# Mutating a minibinder against a D-alanyl carrier protein

A serine at the start of a helix is the landmark of this site on the D-alanyl carrier protein from Actinomycetes. Beside it lies a stretch of exposed leucines, with charged and polar side chains around the edges.

Target sequence: MDVRAELTEFLSGATGDRIGPDEDYFARGLVNSLFALELVTFVERRFGLAVEVEDLDLDHFRTINRLTDFVHMKTAA

Starting minibinder, 91 residues: SEELKEETKKRYERLSKGGLRIIIDPKEGKEYVESGKFDKLTPEEVYENYEEILKEAKKTLKSPLDYALFKLLIDSIEDEVKEEREEEEKQ

Predicted structure:
Amino acid sequence: MDVRAELTEFLSGATGDRIGPDEDYFARGLVNSLFALELVTFVERRFGLAVEVEDLDLDHFRTINRLTDFVHMKTAA
Amino acid sequence: SEELKEETKKRYERLSKGGLRIIIDPKEGKEYVESGKFDKLTPEEVYENYEEILKEAKKTLKSPLDYALFKLLIDSIEDEVKEEREEEEKQ
Repeated sequence: MDVRAELTEFLSGATGDRIGPDEDYFARGLVNSLFALELVTFVERRFGLAVEVEDLDLDHFRTINRLTDFVHMKTAA
Repeated sequence: SEELKEETKKRYERLSKGGLRIIIDPKEGKEYVESGKFDKLTPEEVYENYEEILKEAKKTLKSPLDYALFKLLIDSIEDEVKEEREEEEKQ
């Protein structure tokens, strides 16, 4: 499973445009705040992981690269 | 997917029982926040009242997970306003 490719496809579908791997789609307003909850839910269901209280930091979710690293960290543990 | 949207909706509904609402005005697509004693805050007002909004939410959202999810949503709003202000200062 290519985590980066999966996340890129999901975010491209959500924004209707290509998102660069280090582009902050929250800060740039490319998604709304409700999307944050959908993104957490997607990550849990797609990658079979549990997002815990201490994981809920916007810095983990704000770019494709950061989110890829987060998924790898959670699935490697 | 339909399953993803339904699960996401259930999480929003649980936050709504704790007094959180995010309202999107269909005419302009603008976000507004209702949380505890706060009624229909614009993103700018969320930025200006950030600490008080979180303080109120911590009192009303009993689950640490629900509070953390709410904070994530508020942080995304606050961060976008902060970025917009920084862009304006460069001009």

That serine is target S33, and it hydrogen-bonds to E31 on the binder's second strand. The binder's helix 1 lies against target L37, E38 and T41, while its helix 3 runs from target V53 past L56 and L58 to A27.

Everything here is computational: the structures are predicted, and each outcome comes from a model's assessment of the interface rather than an assay. Each mutant is made from, and compared with, the best design so far, which I call the working design.

## 1. E83L

The binder with E83L should bind the target about as avidly as the starting design. Binder E83, toward the end of helix 3, rests against target A27. Leucine does the same, and binder E80 now reaches A27 too. This peripheral contact seems not to depend on charge, and the mutation is not kept.

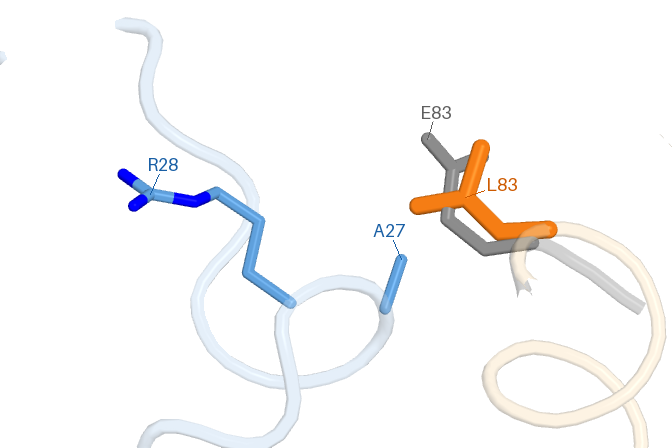
E83L beside target A27 and R28, with the old side chain in gray, the new one in orange and target residues in blue. Here and below, any dashes link polar atoms that lie close in one sampled model; the text follows the consensus of the predictions, so the two can differ.

## 2. I22Y and A68E

Together, I22Y and A68E likely make a far looser binder. Binder I22, on strand 1, normally touches target L34, and binder A68, on helix 3, touches target L56. The mutant has no reliable placement, so its contacts cannot be read. A bulky ring or a carboxylate could each fit poorly against these leucines, but I cannot separate their effects.

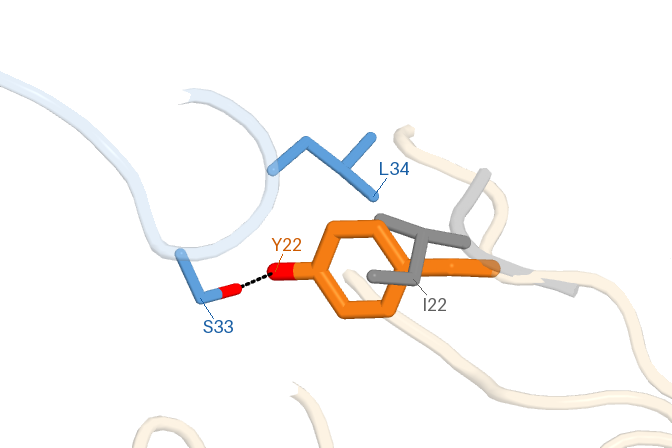
I22Y with target S33 and L34.

## 3. L73M

The L73M mutant's affinity probably rises above that of the starting design. In the middle of helix 3, leucine contacts target A36, whereas methionine lies against target S33 and L34. Binder I24 gives up its own contact with L34. The longer, unbranched side chain presumably follows the surface around the serine more easily. This becomes the working design.

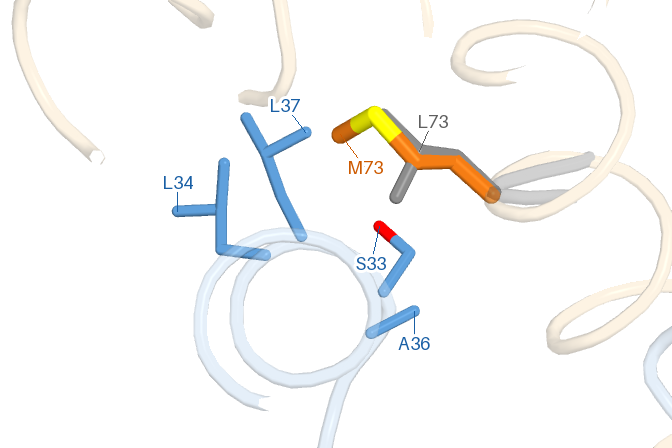
L73M among target S33, L34, A36 and L37.

## 4. E7Q and D79A

With E7Q and D79A, the binder is expected to hold the target more avidly than the working design. On helix 1, E7 forms a salt bridge with target R45 but sits near target E44. Glutamine hydrogen-bonds to R45 and stays against target T41.

On helix 3, D79 likewise pairs with target R62 while lying near target D24. Alanine gives up that bridge and a contact with target L58, and touches target A27 instead. Relief of repulsion between acids may explain the gain, though this pair does not show which mutation matters. Both are carried forward.

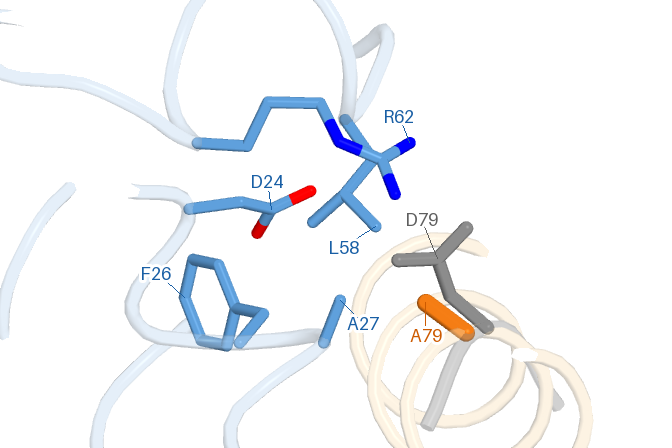
D79A with target D24, F26, A27, L58 and R62.

## 5. P64W and I77T

P64W with I77T is predicted to loosen binding greatly. Both are on helix 3, where P64 only grazes target V53 and I77 sits against target S33. No dependable complex emerges for the mutant. Tryptophan may crowd the start of the helix, or threonine may cover the serine less well, and neither is tested alone.

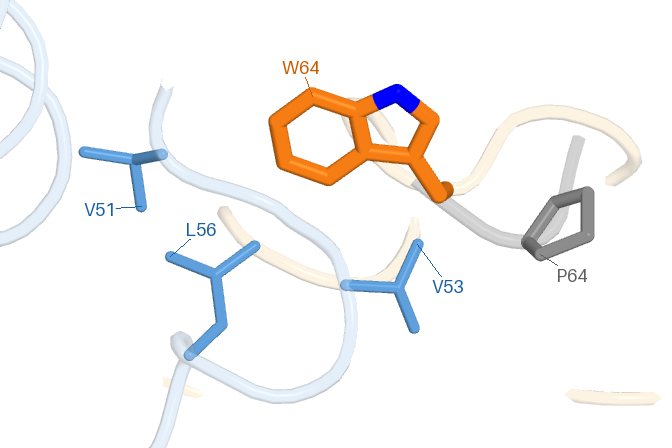
P64W, laid onto the earlier design's pose, near target V51, V53 and L56.

## 6. L65K

The affinity of the L65K mutant probably stays level with the working design. Leucine, early in helix 3, leans on target V53. Lysine keeps that contact and adds a salt bridge to target E44 and a hydrogen bond to the backbone of target V51. The cost of taking water away from the charge may offset these additions, and L65 stays.

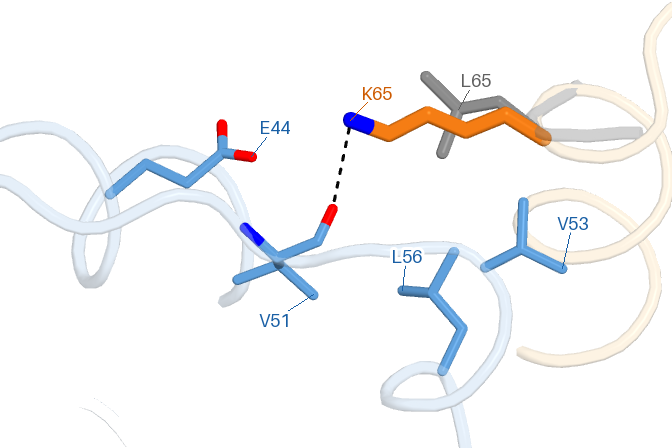
L65K with target E44, V51, V53 and L56.

## 7. E83D

The binder with E83D should bind about as avidly as the working design. The shorter acid still meets target A27, which binder E80 now also touches, while a distant salt bridge between binder K5 and target E38 is lost. Position 83 again looks tolerant, and the working design is unchanged.

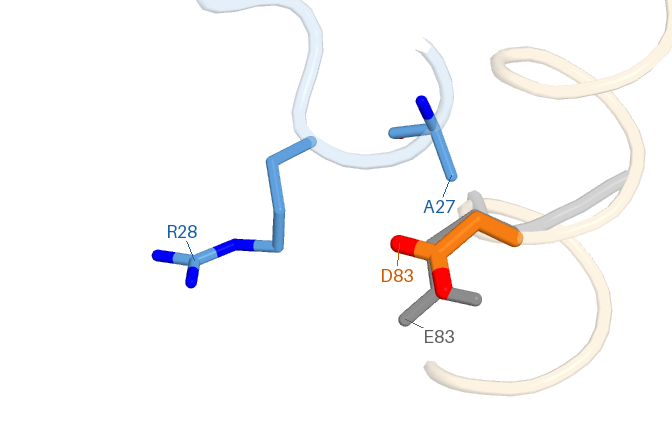
E83D next to target A27 and R28.

## 8. L4M and L72A

L4M and L72A likely leave the binder much looser. Binder L4, in the N-terminal loop, contacts target F10, E38, T41 and F42. Binder L72, on helix 3, nestles among target A36, L56, D57 and L58. The mutant cannot be placed with confidence. I suspect the gap left by alanine more than the conservative methionine, but that is an inference from chemistry.

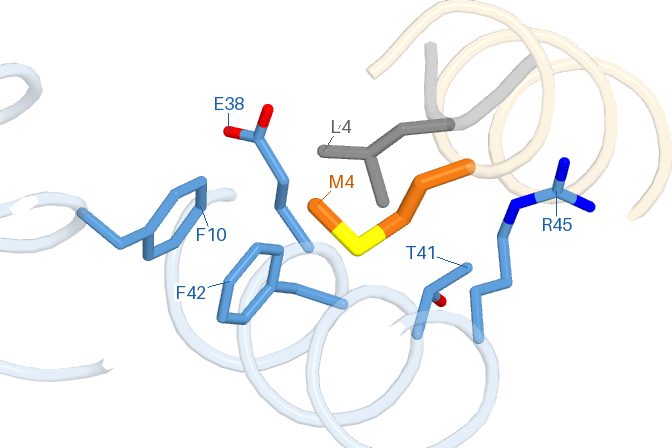
L4M, laid onto the earlier design's pose, with target F10, E38, T41, F42 and R45.

## 9. L72D

The L72D mutant's affinity probably sinks far below that of the working design. The leucine's seat among target A36, L56, D57 and L58 gives way to no convincing bound arrangement, and here a single mutation is responsible. Aspartate would put a charge into a largely hydrophobic hollow, next to an acidic target residue. Position 72 appears to be an anchor, which also fits the previous mutant.

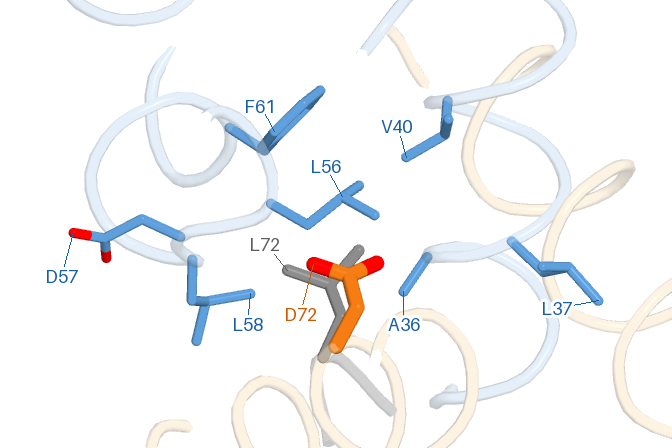
L72D, laid onto the earlier design's pose, among target A36, L37, V40, L56, D57, L58 and F61.

## 10. I24H and E80Q

With I24H and E80Q, the binder is expected to match the working design. On strand 1, residue 24 trades a nonpolar contact with target L34 for packing and a hydrogen bond with target N32. On helix 3, glutamine rests on target G29 just as glutamate does. It looks like an even exchange, and neither mutation is kept.

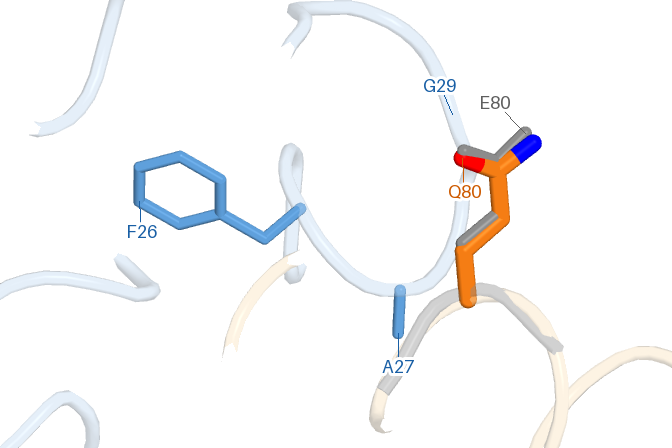
E80Q near target F26, A27 and G29.

## 11. K5S and E80K

K5S and E80K likely make a tighter binder than the working design. In the N-terminal loop, K5 forms a salt bridge with target E38, whereas serine hydrogen-bonds to it through both side chain and backbone. Binder T8 gains hydrogen bonds to target E38 and T41. In exchange, binder E3 loses its bridge to target R45, and binder L4 leaves target F10 and E38.

At position 80, lysine keeps the contact with target G29, and its charge may suit this generally acidic target. The visible rearrangement is near the serine, but the credit belongs to the pair, and both are carried forward.

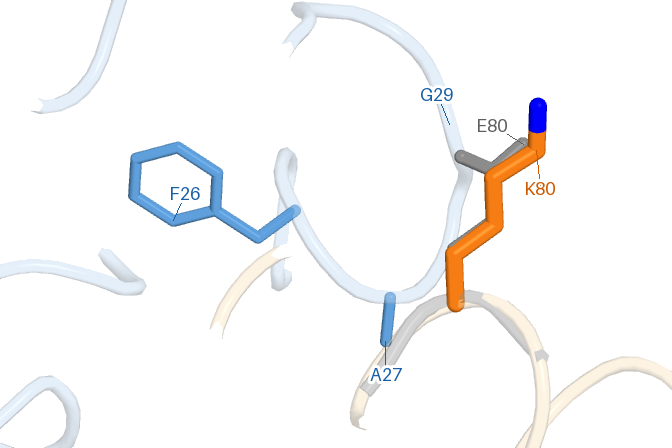
E80K near target F26, A27 and G29.

## 12. R11H and S76L

Affinity probably drops steeply with R11H and S76L. On helix 1, R11 hydrogen-bonds to target T41 and pairs with target E44, while histidine merely brushes target L37 and T41. On helix 3, leucine keeps the serine's contact with target F26 and adds target L58, but binder K80 and E83 come away from target G29 and A27, among other shifts. Losing the arginine's reach and charge could be costly, as could wedging a larger residue under helix 3.

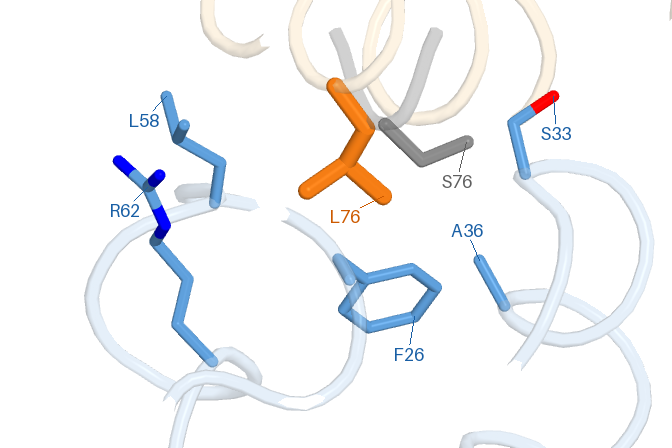
S76L with target F26, S33, A36, L58 and R62.

## 13. L69Y

The binder with L69Y should bind about as avidly as the working design. Like the leucine, tyrosine on helix 3 contacts target L37 and L56, and it also reaches target V40. Binder L4 and S76 pick up contacts, while binder I22 loses target L34. There seems to be room for a ring but no net benefit, so L69 stays.

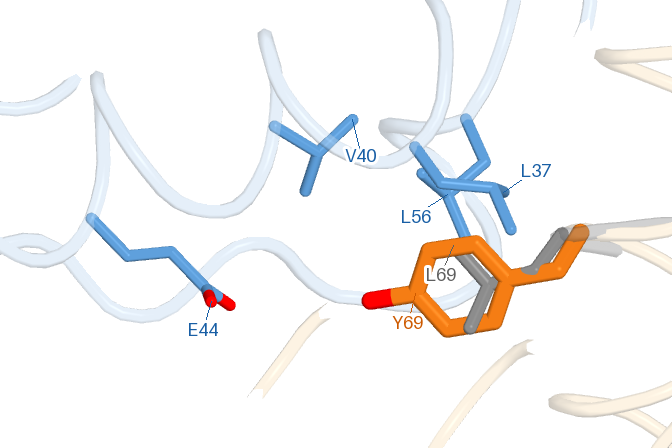
L69Y among target L37, V40, E44 and L56.

## 14. A68G and L69Y

A68G with L69Y likely makes the binder neither tighter nor looser. Glycine all but loses the alanine's contact with target L56, while tyrosine covers target L37 and L56 as leucine does. Since L69Y alone is also level, the methyl group of binder A68 appears to contribute little, at least beside tyrosine. Neither mutation is adopted.

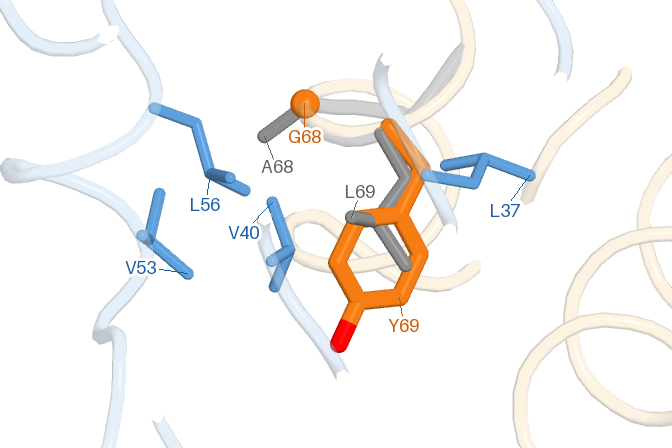
L69Y and A68G with target L37, V40, V53 and L56.

## 15. Q7E

The Q7E mutant's affinity probably stays level with the working design. This restores the original residue on helix 1, and both side chains lie against target T41. That hints that D79A drives the gain in mutant 4, although the neighbouring loop has since changed its contacts. Q7 remains.

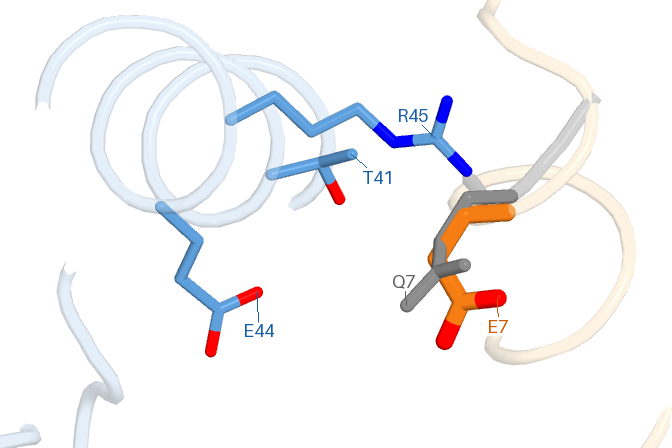
Q7E beside target T41, E44 and R45.

## 16. S5N and K80I

With S5N and K80I, the binder is expected to bind less avidly than the working design. Asparagine loses the serine's hydrogen bonds and hardly meets target E38. Isoleucine keeps target G29 and adds target A27, and binder L4 and A79 also gain packing. The lost hydrogen bonds are a plausible cause, but the lysine's charge disappears at the same time.

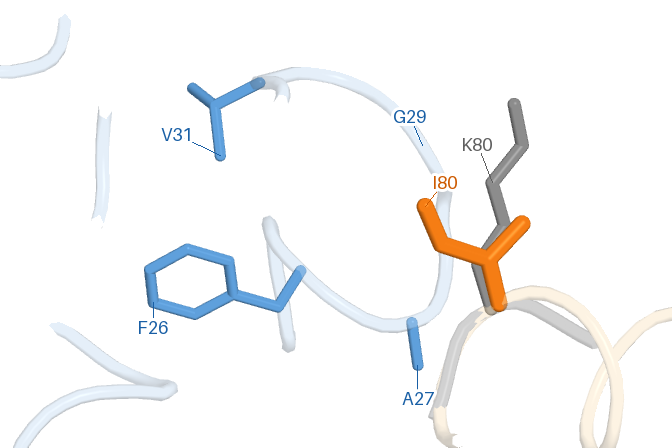
K80I with target F26, A27, G29 and V31.

## 17. S76D and E83N

S76D and E83N likely give a looser binder. Aspartate keeps target F26, adds target L58 and hydrogen-bonds to target S33, while asparagine lets go of target A27. Binder K80 shifts from target G29 to F26 and the V31 backbone, binder D75 leaves target L58, and binder T8 loses its hydrogen bond to target T41. Because position 83 tolerates other changes, I suspect the cost of partly burying a charge at position 76.

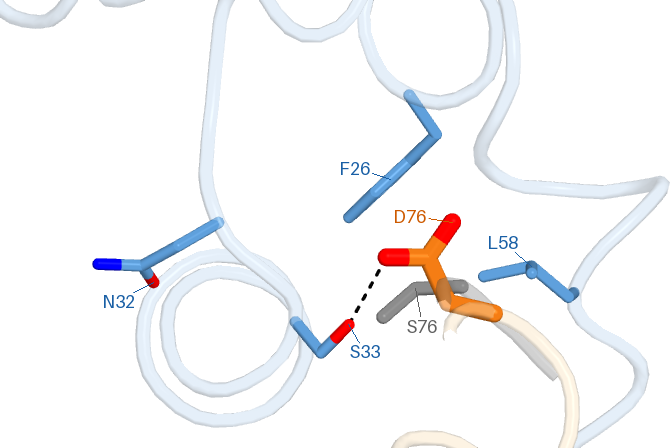
S76D among target F26, N32, S33 and L58.

## 18. E2I

Affinity probably holds steady with E2I. In the N-terminal loop, glutamate only skims target G13, whereas isoleucine settles against target F35. A contact so near the chain end may be too mobile to add much, and the mutation is not kept.

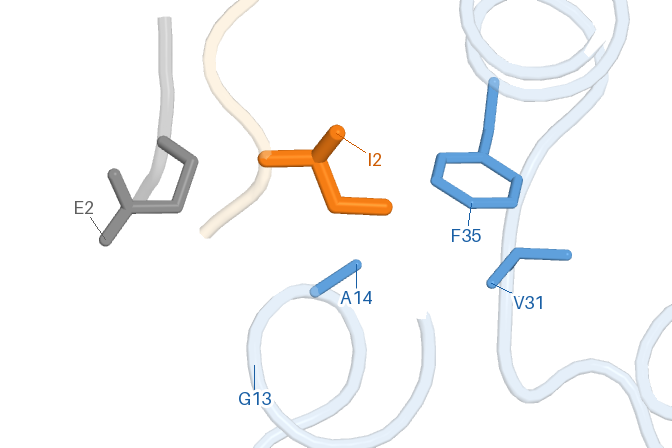
E2I with target G13, A14, V31 and F35.

## The final design

The best design overall carries K5S, E7Q, L73M, D79A and E80K. Its interface is modelled with confidence, and it is predicted to bind far better than the start.

Final sequence: SEELSEQTKKRYERLSKGGLRIIIDPKEGKEYVESGKFDKLTPEEVYENYEEILKEAKKTLKSPLDYALFKLMIDSIEAKVKEEREEEEKQ

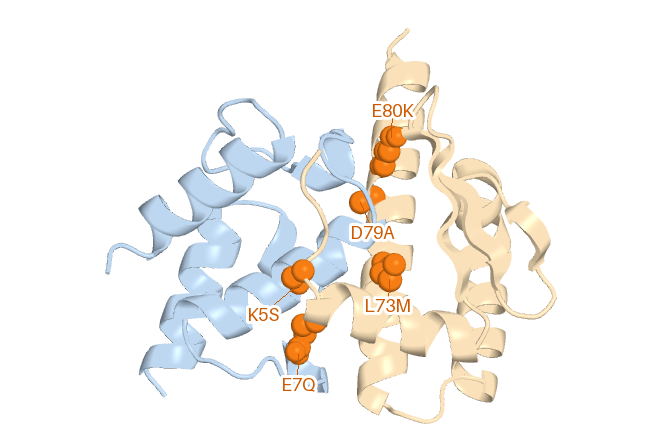
The final complex, with the target in pale blue, the binder in pale orange and side chains that differ from the start as orange spheres.

## What this target wants from a binder

The predictions favor a nonpolar face on helix 3 against target A36, L37, L56 and L58. Binder L72 is the clearest anchor, flexible methionine is preferred to leucine at 73, and position 69 accepts leucine or tyrosine. Binder I22, E31 and I77 surround target S33 and L34, though none is tested alone.

At the polar edge, the favored designs hydrogen-bond to target E38 and T41 through binder S5, T8 and R11, with R11 also pairing with target E44. They have a small, neutral serine at binder position 76 and no acid at 79 or 80, although these preferences all come from paired mutations. Binder positions 2, 7, 65 and 83 tolerate single substitutions, and extra contacts there bring no predicted gain.

Above all, the predictions argue against an acid at binder position 72. Less certainly, they discourage shrinking that leucine, shortening R11, adding bulk or charge at 76, and pressing a carboxylate against the target's leucines.